The target was a CARD domain-containing protein from Capitella teleta.

Target sequence: MALLSEQRKQILTENRVELVETIELHGLWDYLRSHKIVTEQDVARIKLNRTSHEQIGKLLDHLAKRTESDFEAFCECLIATDQGHIATDILCYRTYSAQSPSNKDTCTYRKKKHEKYSFNY

Starting binder: SRALLRALQEAQQQMIELNQNEPMAMAAAQAFSGEERAEIERENRKKYMKESYHIRQRIMQLQQEIEEARRQQ

Structure prediction before any mutation:
């Protein structure tokens, strides 16, 4: 399994404030555990932080050290918990259907200044 | 490419209306100040992101169905 790419690490860093403000944890933990993105020890450590904003921040720090596969599974967890807009619009995850044509405006909500899209091979 | 084209036009119109309504919701938040205004603005952004995502997903699905229908005719 490949470690998380620099492009995706940068997505996490550049969008940290919006991710922390937007992600909802209250249905997400069970999915994160079932996809083995976090262990029981990870969850206990993250939940030592009393606010959801702090917990989300620690979760993002954790993801930055994980694999591409874990990042993609995290995006699927967001989709499963009615947060697919975060996966698509903020994390640039192309998942609305298998076999779909590429969507060239997926990450435009924050980048509609005609900045270059980052969808490297 | 019959009823599907009409459904696509309706979804595209819904997106236009959403984009027309979002600035009004943000302007209405200006009636409040401090943390209350900030909370309303955060909720408006969350709602817009979720609604626009759902409309875009429907548009993409309809476009796929239209292409499939054209290939079979």
């Amino acid at each position: 399994m490949a470690l998380l790419s620099e492009q995706r690490k940068q997505i996490l860093t550049e969008n940290r404030v919006e991710l922390v403000e937007t992600i909802e944890l209250h249905g997400l933990w069970d999915y994160l555990r079932s996809h083995k993105i976090v262990t029981e020890q990870d969850v206990a450590r993250i939940k030592l932080n009393r606010t959801s904003h702090e917990q989300i921040g620690k979760l993002l720090d954790h993801l930055a050290k994980r694999t591409e596969s874990d990042f993609e599974a995290f995006c699927e967890c967001l989709i499963a918990t009615d947060q697919g807009h975060i996966a698509t619009d903020i994390l640039c995850y192309r998942t609305y259907s298998a076999q779909s044509p590429s969507n060239k405006d997926t990450c435009t909500y924050r980048k509609k200044k005609h900045e270059k899209y980052s969808f490297n091979y | 490419s019959r009823a599907l084209l009409r459904a696509l036009q309706e979804a595209q119109q819904q997106m236009i209306e959403l984009n027309q309504n979002e600035p009004m919701a943000m302007a209405a938040a200006q009636a409040f100040s401090g943390e209350e205004r900030a909370e309303i603005e955060r909720e408006n952004r969350k709602k817009y992101m979720k609604e626009s995502y759902h409309i875009r997903q429907r548009i993409m699905q309809l476009q796929q169905e239209i292409e499939e229908a054209r290939r079979q005719q």

All structures and binding changes described here were predicted by computer, and none was measured at the bench.

The first trial made the substitution R56A in the binder's second helix, where R56 formed a salt bridge with target D89. Predicted affinity turned out far lower than for the starting design, which remained the parent (the best design so far). The variant could not be placed reliably on the target, probably because alanine had neither the charge nor the reach to pair with D89.

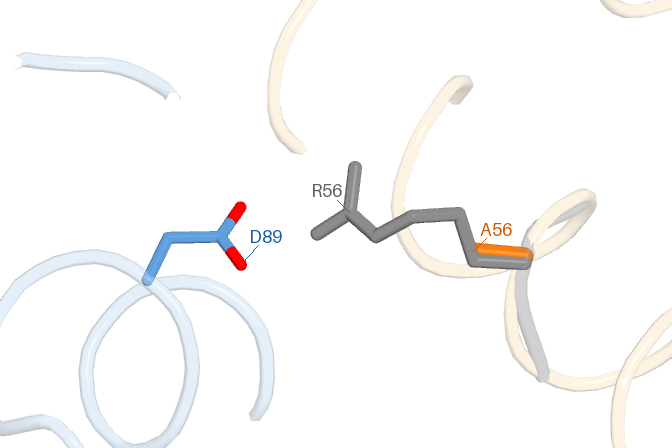
R56A near target D89, laid onto the parent's pose, with the old side chain in gray, the new one in orange and target residues in blue. These views use one predicted model apiece and draw its polar contacts as dashes; the discussion ignores those that don't recur across predictions.

Trial 2, R56Y, replaced the same partner of target D89 with an aromatic residue. The computed effect on binding was strongly negative, and no dependable pose emerged. Bulk and a hydroxyl were apparently no replacement for a positive charge.

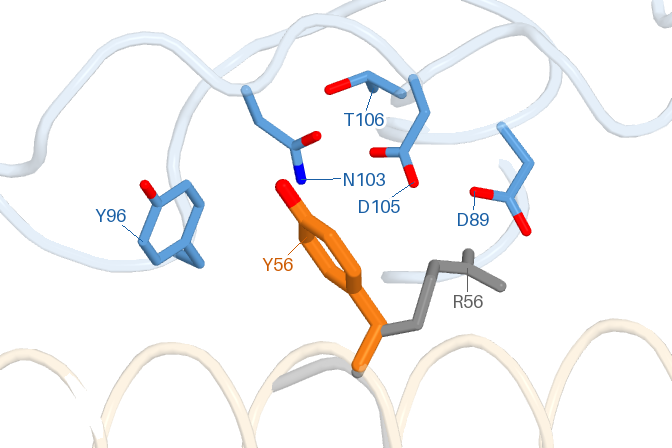
R56Y on the parent's pose, with target D89, Y96, N103, D105 and T106.

Trial 3 combined A3E+M49Y. Binder A3, in the first helix, had no steady contact with the target, whereas M49, in the second, lay against target H85, I90 and Y109. The model suggested much looser binding and left the pose uncertain. A rigid ring may have fitted poorly where the flexible methionine sat, but the two substitutions were not separated.

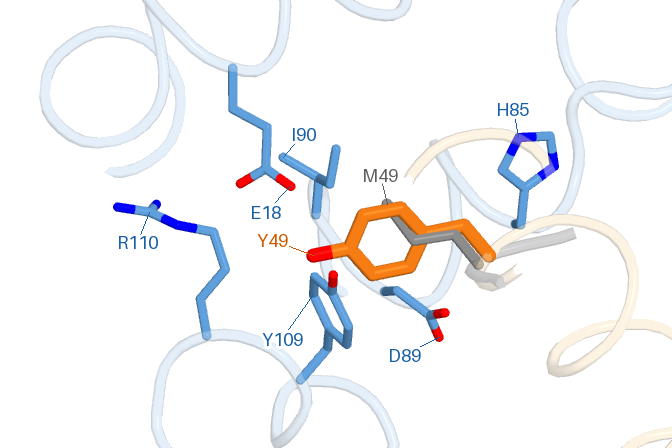
M49Y on the parent's pose, with target E18, H85, D89, I90, Y109 and R110.

Trial 4, R45N, changed a second-helix arginine that was salt-bridged to target E21. The predicted consequence for complex formation was a large loss. No convincing arrangement was found, perhaps because the short, neutral asparagine gave up an ion pair that steadied the starting pose.

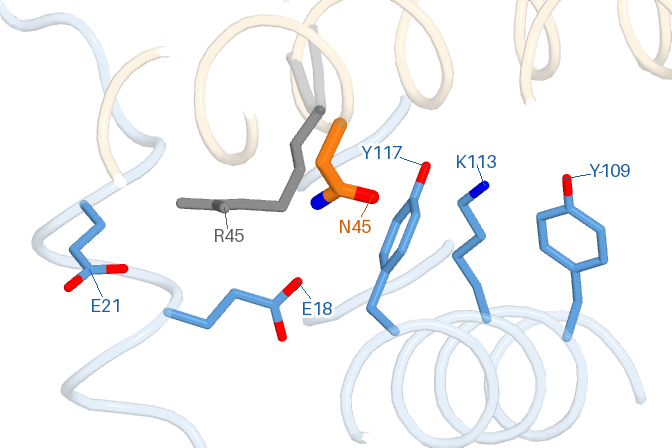
R45N with target E18, E21, Y109, K113 and Y117.

In trial 5 the substitution was Y53N, at a second-helix tyrosine that rested on target G84, H85 and T88. Modeled binding weakened sharply, and the binder had no well-defined position. Glycine leaves the target's backbone exposed for a flat ring to lie on, and asparagine was probably too small and polar to cover that surface.

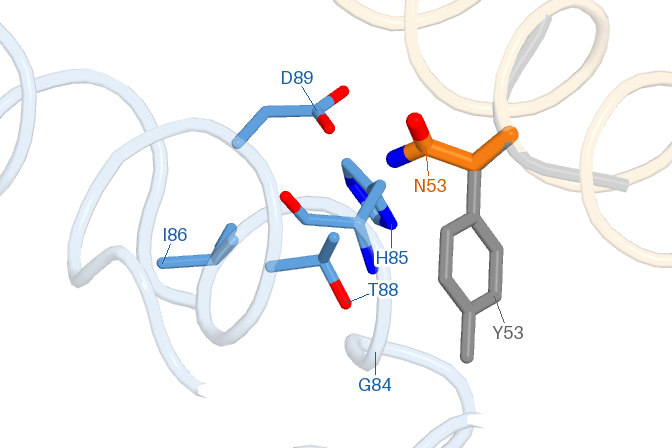
Y53N on the parent's pose, with target G84, H85, I86, T88 and D89.

Trial 6, M49L+Y53R, changed both binder residues flanking target H85 from adjacent helical turns, with M49 also reaching I90 and Y109, and Y53 reaching G84 and T88. Predicted affinity came out far lower, without a trustworthy pose. Losing the ring at 53 was a plausible cause, given Y53N, though this trial could not apportion the effect.

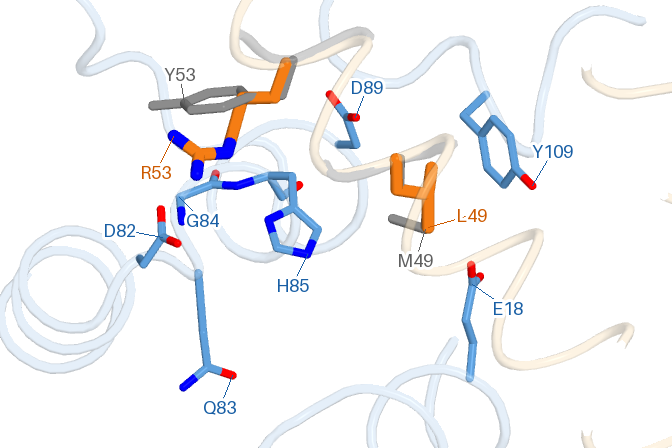
M49L+Y53R on the parent's pose, with target E18, D82, Q83, G84, H85, D89 and Y109.

Trial 7 made Q64H farther along the second helix, where the glutamine only grazed target S97 and Q99. The computed effect on binding was about neutral, and the starting design stayed the parent. The pose shifted and H64 found no lasting partner, so those glancing contacts seemed to be worth little.

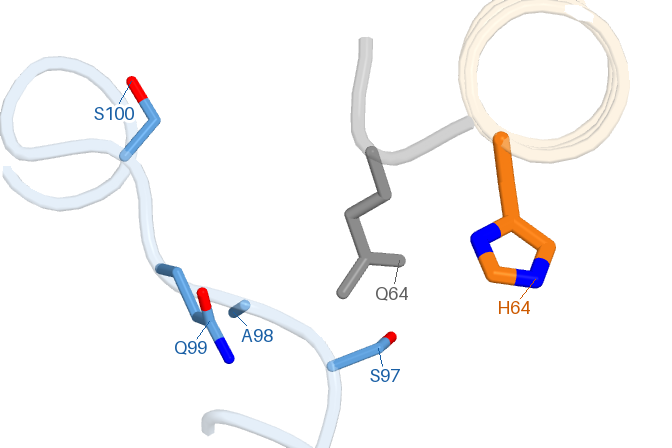
Q64H with target S97, A98, Q99 and S100.

Trial 8, R56H, put histidine in place of the arginine paired with target D89. The model indicated a much looser complex, with no settled pose. Histidine is shorter than arginine and mostly uncharged at neutral pH, so it was unlikely to sustain the salt bridge.

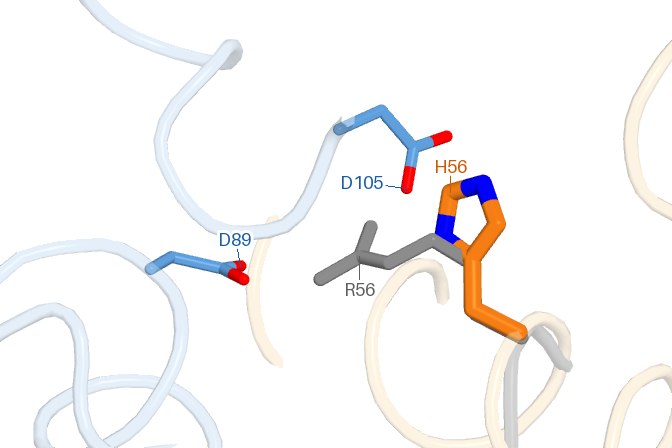
R56H on the parent's pose, with target D89 and D105.

Trial 9, R56L, set an aliphatic side chain opposite the same target aspartate. A large loss in complex formation was predicted, and the placement was again unreliable. Leucine suits a helix well, so the likelier problem, shared with alanine, tyrosine and histidine, was the missing charge.

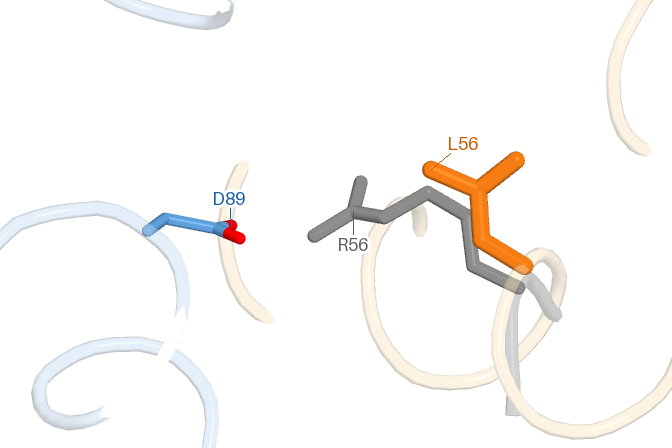
R56L on the parent's pose, with target D89.

Trial 10 was K50L, at a second-helix lysine that formed a salt bridge with target D82 and leaned on H85. Expected binding fell steeply, and the variant did not dock convincingly. Leucine could mimic part of the lysine's hydrocarbon stem but not its charged tip, which this acidic part of the target seemed to need.

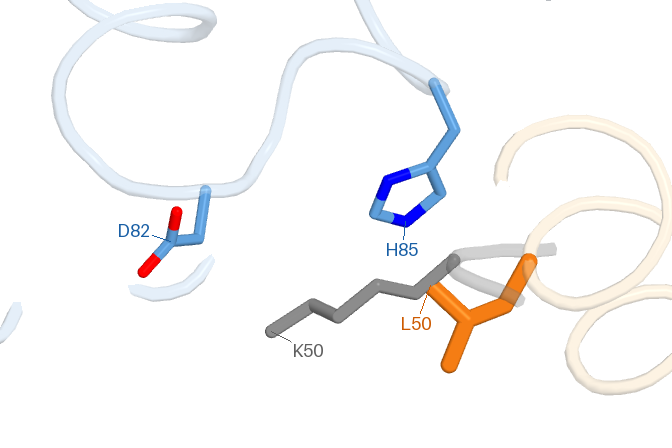
K50L with target D82 and H85.

Trial 11, Y53W, enlarged the ring that lay on target G84, H85 and T88. Predicted affinity turned out higher, and this variant became the parent. W53 kept those contacts, extended to target I79, and hydrogen-bonded to T88 and the backbone of G84. The indole probably covered the patch more fully while still offering a polar group.

The pose also shifted, so the gain may not have been purely local. Binder K50 traded target D82 for E24, binder H54 hydrogen-bonded to D82, and binder Y48 settled against target K113. Meanwhile, binder K46 left target T22 and binder M49 left target I90.

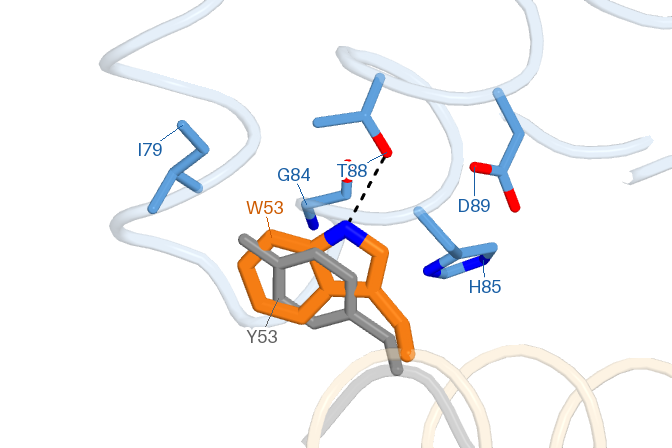
Y53W with target I79, G84, H85, T88 and D89.

Trial 12, W53Q, replaced the tryptophan spanning target I79, G84, H85 and T88. The computed effect was strongly negative, so the parent kept W53. The variant had no credible pose. Glutamine can donate hydrogen bonds, as tryptophan does, which suggested that they were not enough without a broad aromatic face.

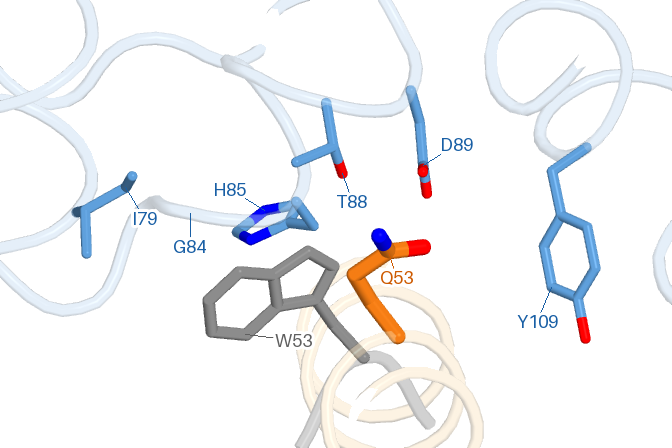
W53Q on the parent's pose, with target I79, G84, H85, T88, D89 and Y109.

Trial 13 made M49L alone, at a methionine that now packed only against target H85. The modeled complex pointed to tighter binding, and L49 was carried forward with W53. Leucine kept the H85 contact, and binder Q61 came to rest on target Y96. A compact side chain with fewer conformations to lose may have suited the site, though the contacts did not clearly explain the gain. In hindsight, this made Y53R the likelier cause of the loss in trial 6, albeit in a different parent.

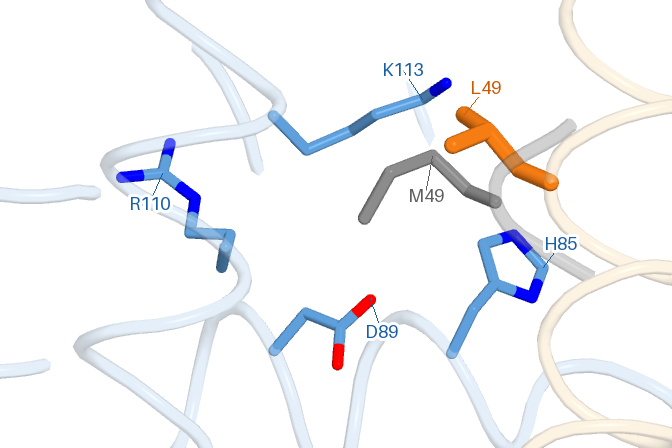
M49L with target H85, D89, R110 and K113.

Trial 14 combined E22Y+S52E, in the binder's first and second helices respectively, where neither original residue had a steady contact with the target. The prediction was a gain in complex formation, and both substitutions passed into the new parent. The pose shifted, Y22 remained out of steady contact, and binder Q61 lost target Y96. E52 lay near target D89, a pairing of like charges that would ordinarily be unfavorable. The contacts did not account for the gain, and neither substitution could be credited alone.

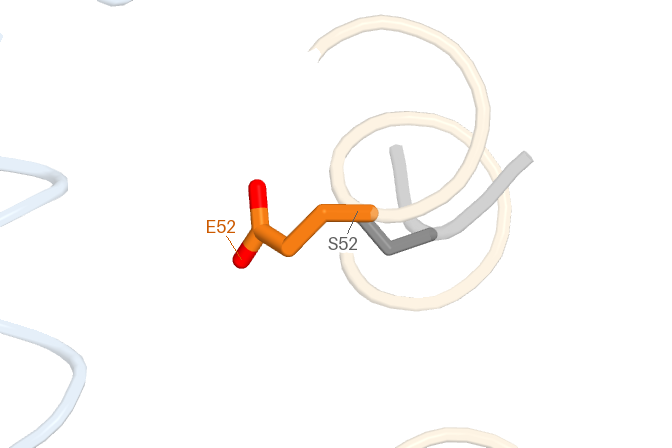
S52E, with no target residue close enough to be drawn.

Trial 15, W53Y, restored the original tyrosine where tryptophan covered target I79, G84, H85 and T88 and hydrogen-bonded to G84 and T88. Modeled binding weakened greatly, and W53 was retained. Tyrosine still lay on G84, H85 and T88 and bonded to T88, but lost I79 and the backbone hydrogen bond.

As the pose moved, binder K46 regained target T22, but binder L49, K50 and Q57 lost their respective interactions with target H85, E24 and T95. The larger ring thus appeared to hold the binder in a position that also served its neighbors.

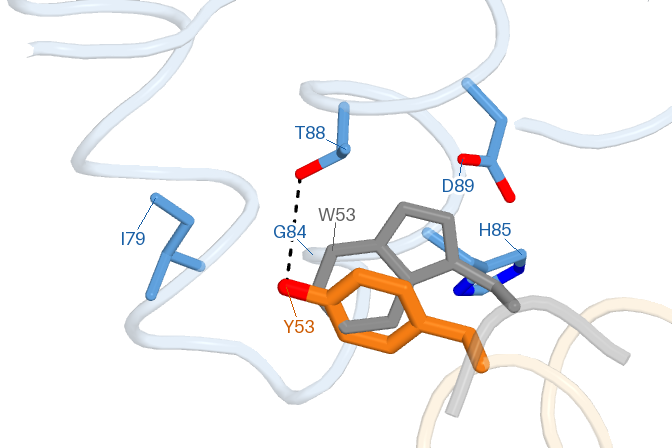
W53Y with target I79, G84, H85, T88 and D89.

Trial 16 was L8W, at a first-helix leucine with no steady target contact. Predicted affinity was essentially unchanged, and the parent stood. W8 found no stable partner either, while the pose shifted and binder Y48 stopped packing on target K113. Extra aromatic surface seemed to offer little where it did not engage the target.

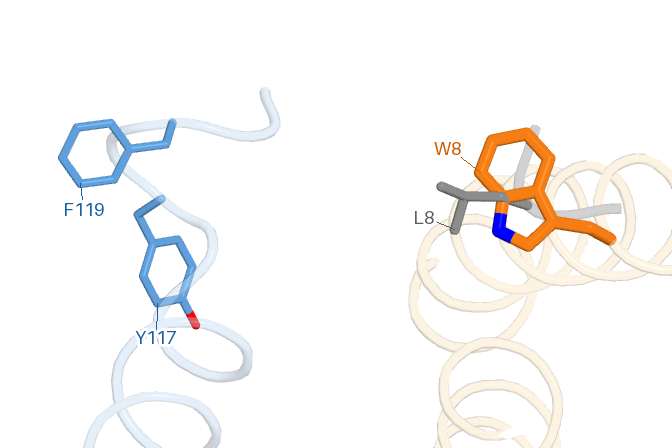
L8W with target Y117 and F119.

Trial 17, Q64A, trimmed the glutamine that in this parent brushed target Y96 and S97. The computed effect was roughly neutral, and the substitution was not kept. The pose moved and A64 made no persistent contact. Together with Q64H, this suggested a tolerant position at the rim of the interface.

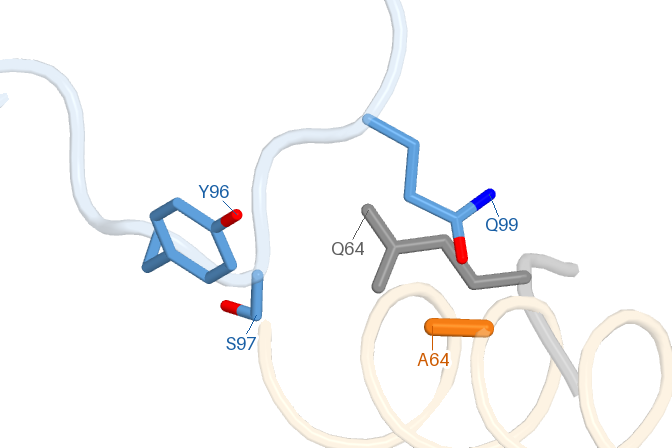
Q64A with target Y96, S97 and Q99.

Trial 18 made Q63W at the adjacent binder glutamine, which had no consistent contact with the target. The model suggested no real change in binding, so the parent was retained. W63 only skimmed target Q99, probably burying too little surface to matter.

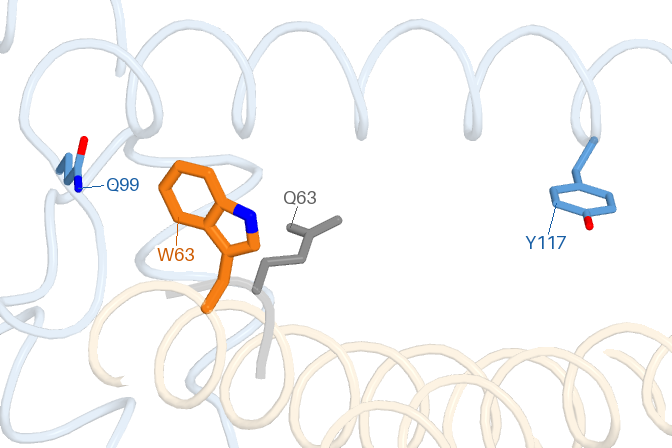
Q63W with target Q99 and Y117.

The best design overall was therefore the one from trial 14, carrying E22Y+M49L+S52E+Y53W. Its interface was modeled with confidence, and it was predicted to bind far better than the starting design.

Final binder: SRALLRALQEAQQQMIELNQNYPMAMAAAQAFSGEERAEIERENRKKYLKEEWHIRQRIMQLQQEIEEARRQQ

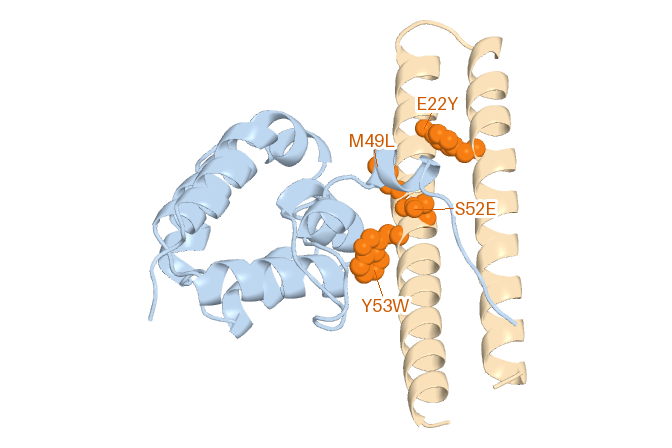
The whole final complex, with the target in pale blue, the binder in pale orange and the side chains that differ from the start as orange spheres.

For this target, the predictions favored an interface carried by the binder's second helix and centered on tryptophan at 53, covering target I79, G84, H85 and T88 and hydrogen-bonding to T88 and the G84 backbone. Beside it they favored leucine at 49 against target H85, and positive side chains facing the target's acids, with R56 on D89 and K50 on E24. R45 mattered in the starting pose, although its bridge to target E21 was not part of the final interface. Supporting contacts, never tested by substitution, ran from binder K46 to target E24, Y48 to K113, H54 to D82, Q57 to T95 and M60 to Y96.

The predictions argued against neutral residues at binder 45, 50 or 56, all tested in the starting design, and against a smaller ring or a nonaromatic polar side chain at 53. Tyrosine at 49 was suspect but never tried alone, and Y22 and E52 were supported only as a pair. The substitutions tried at 8, 63 and 64 brought no predicted benefit, so the models favored a close aromatic fit and complementary charge around target H85 over added bulk at the margins.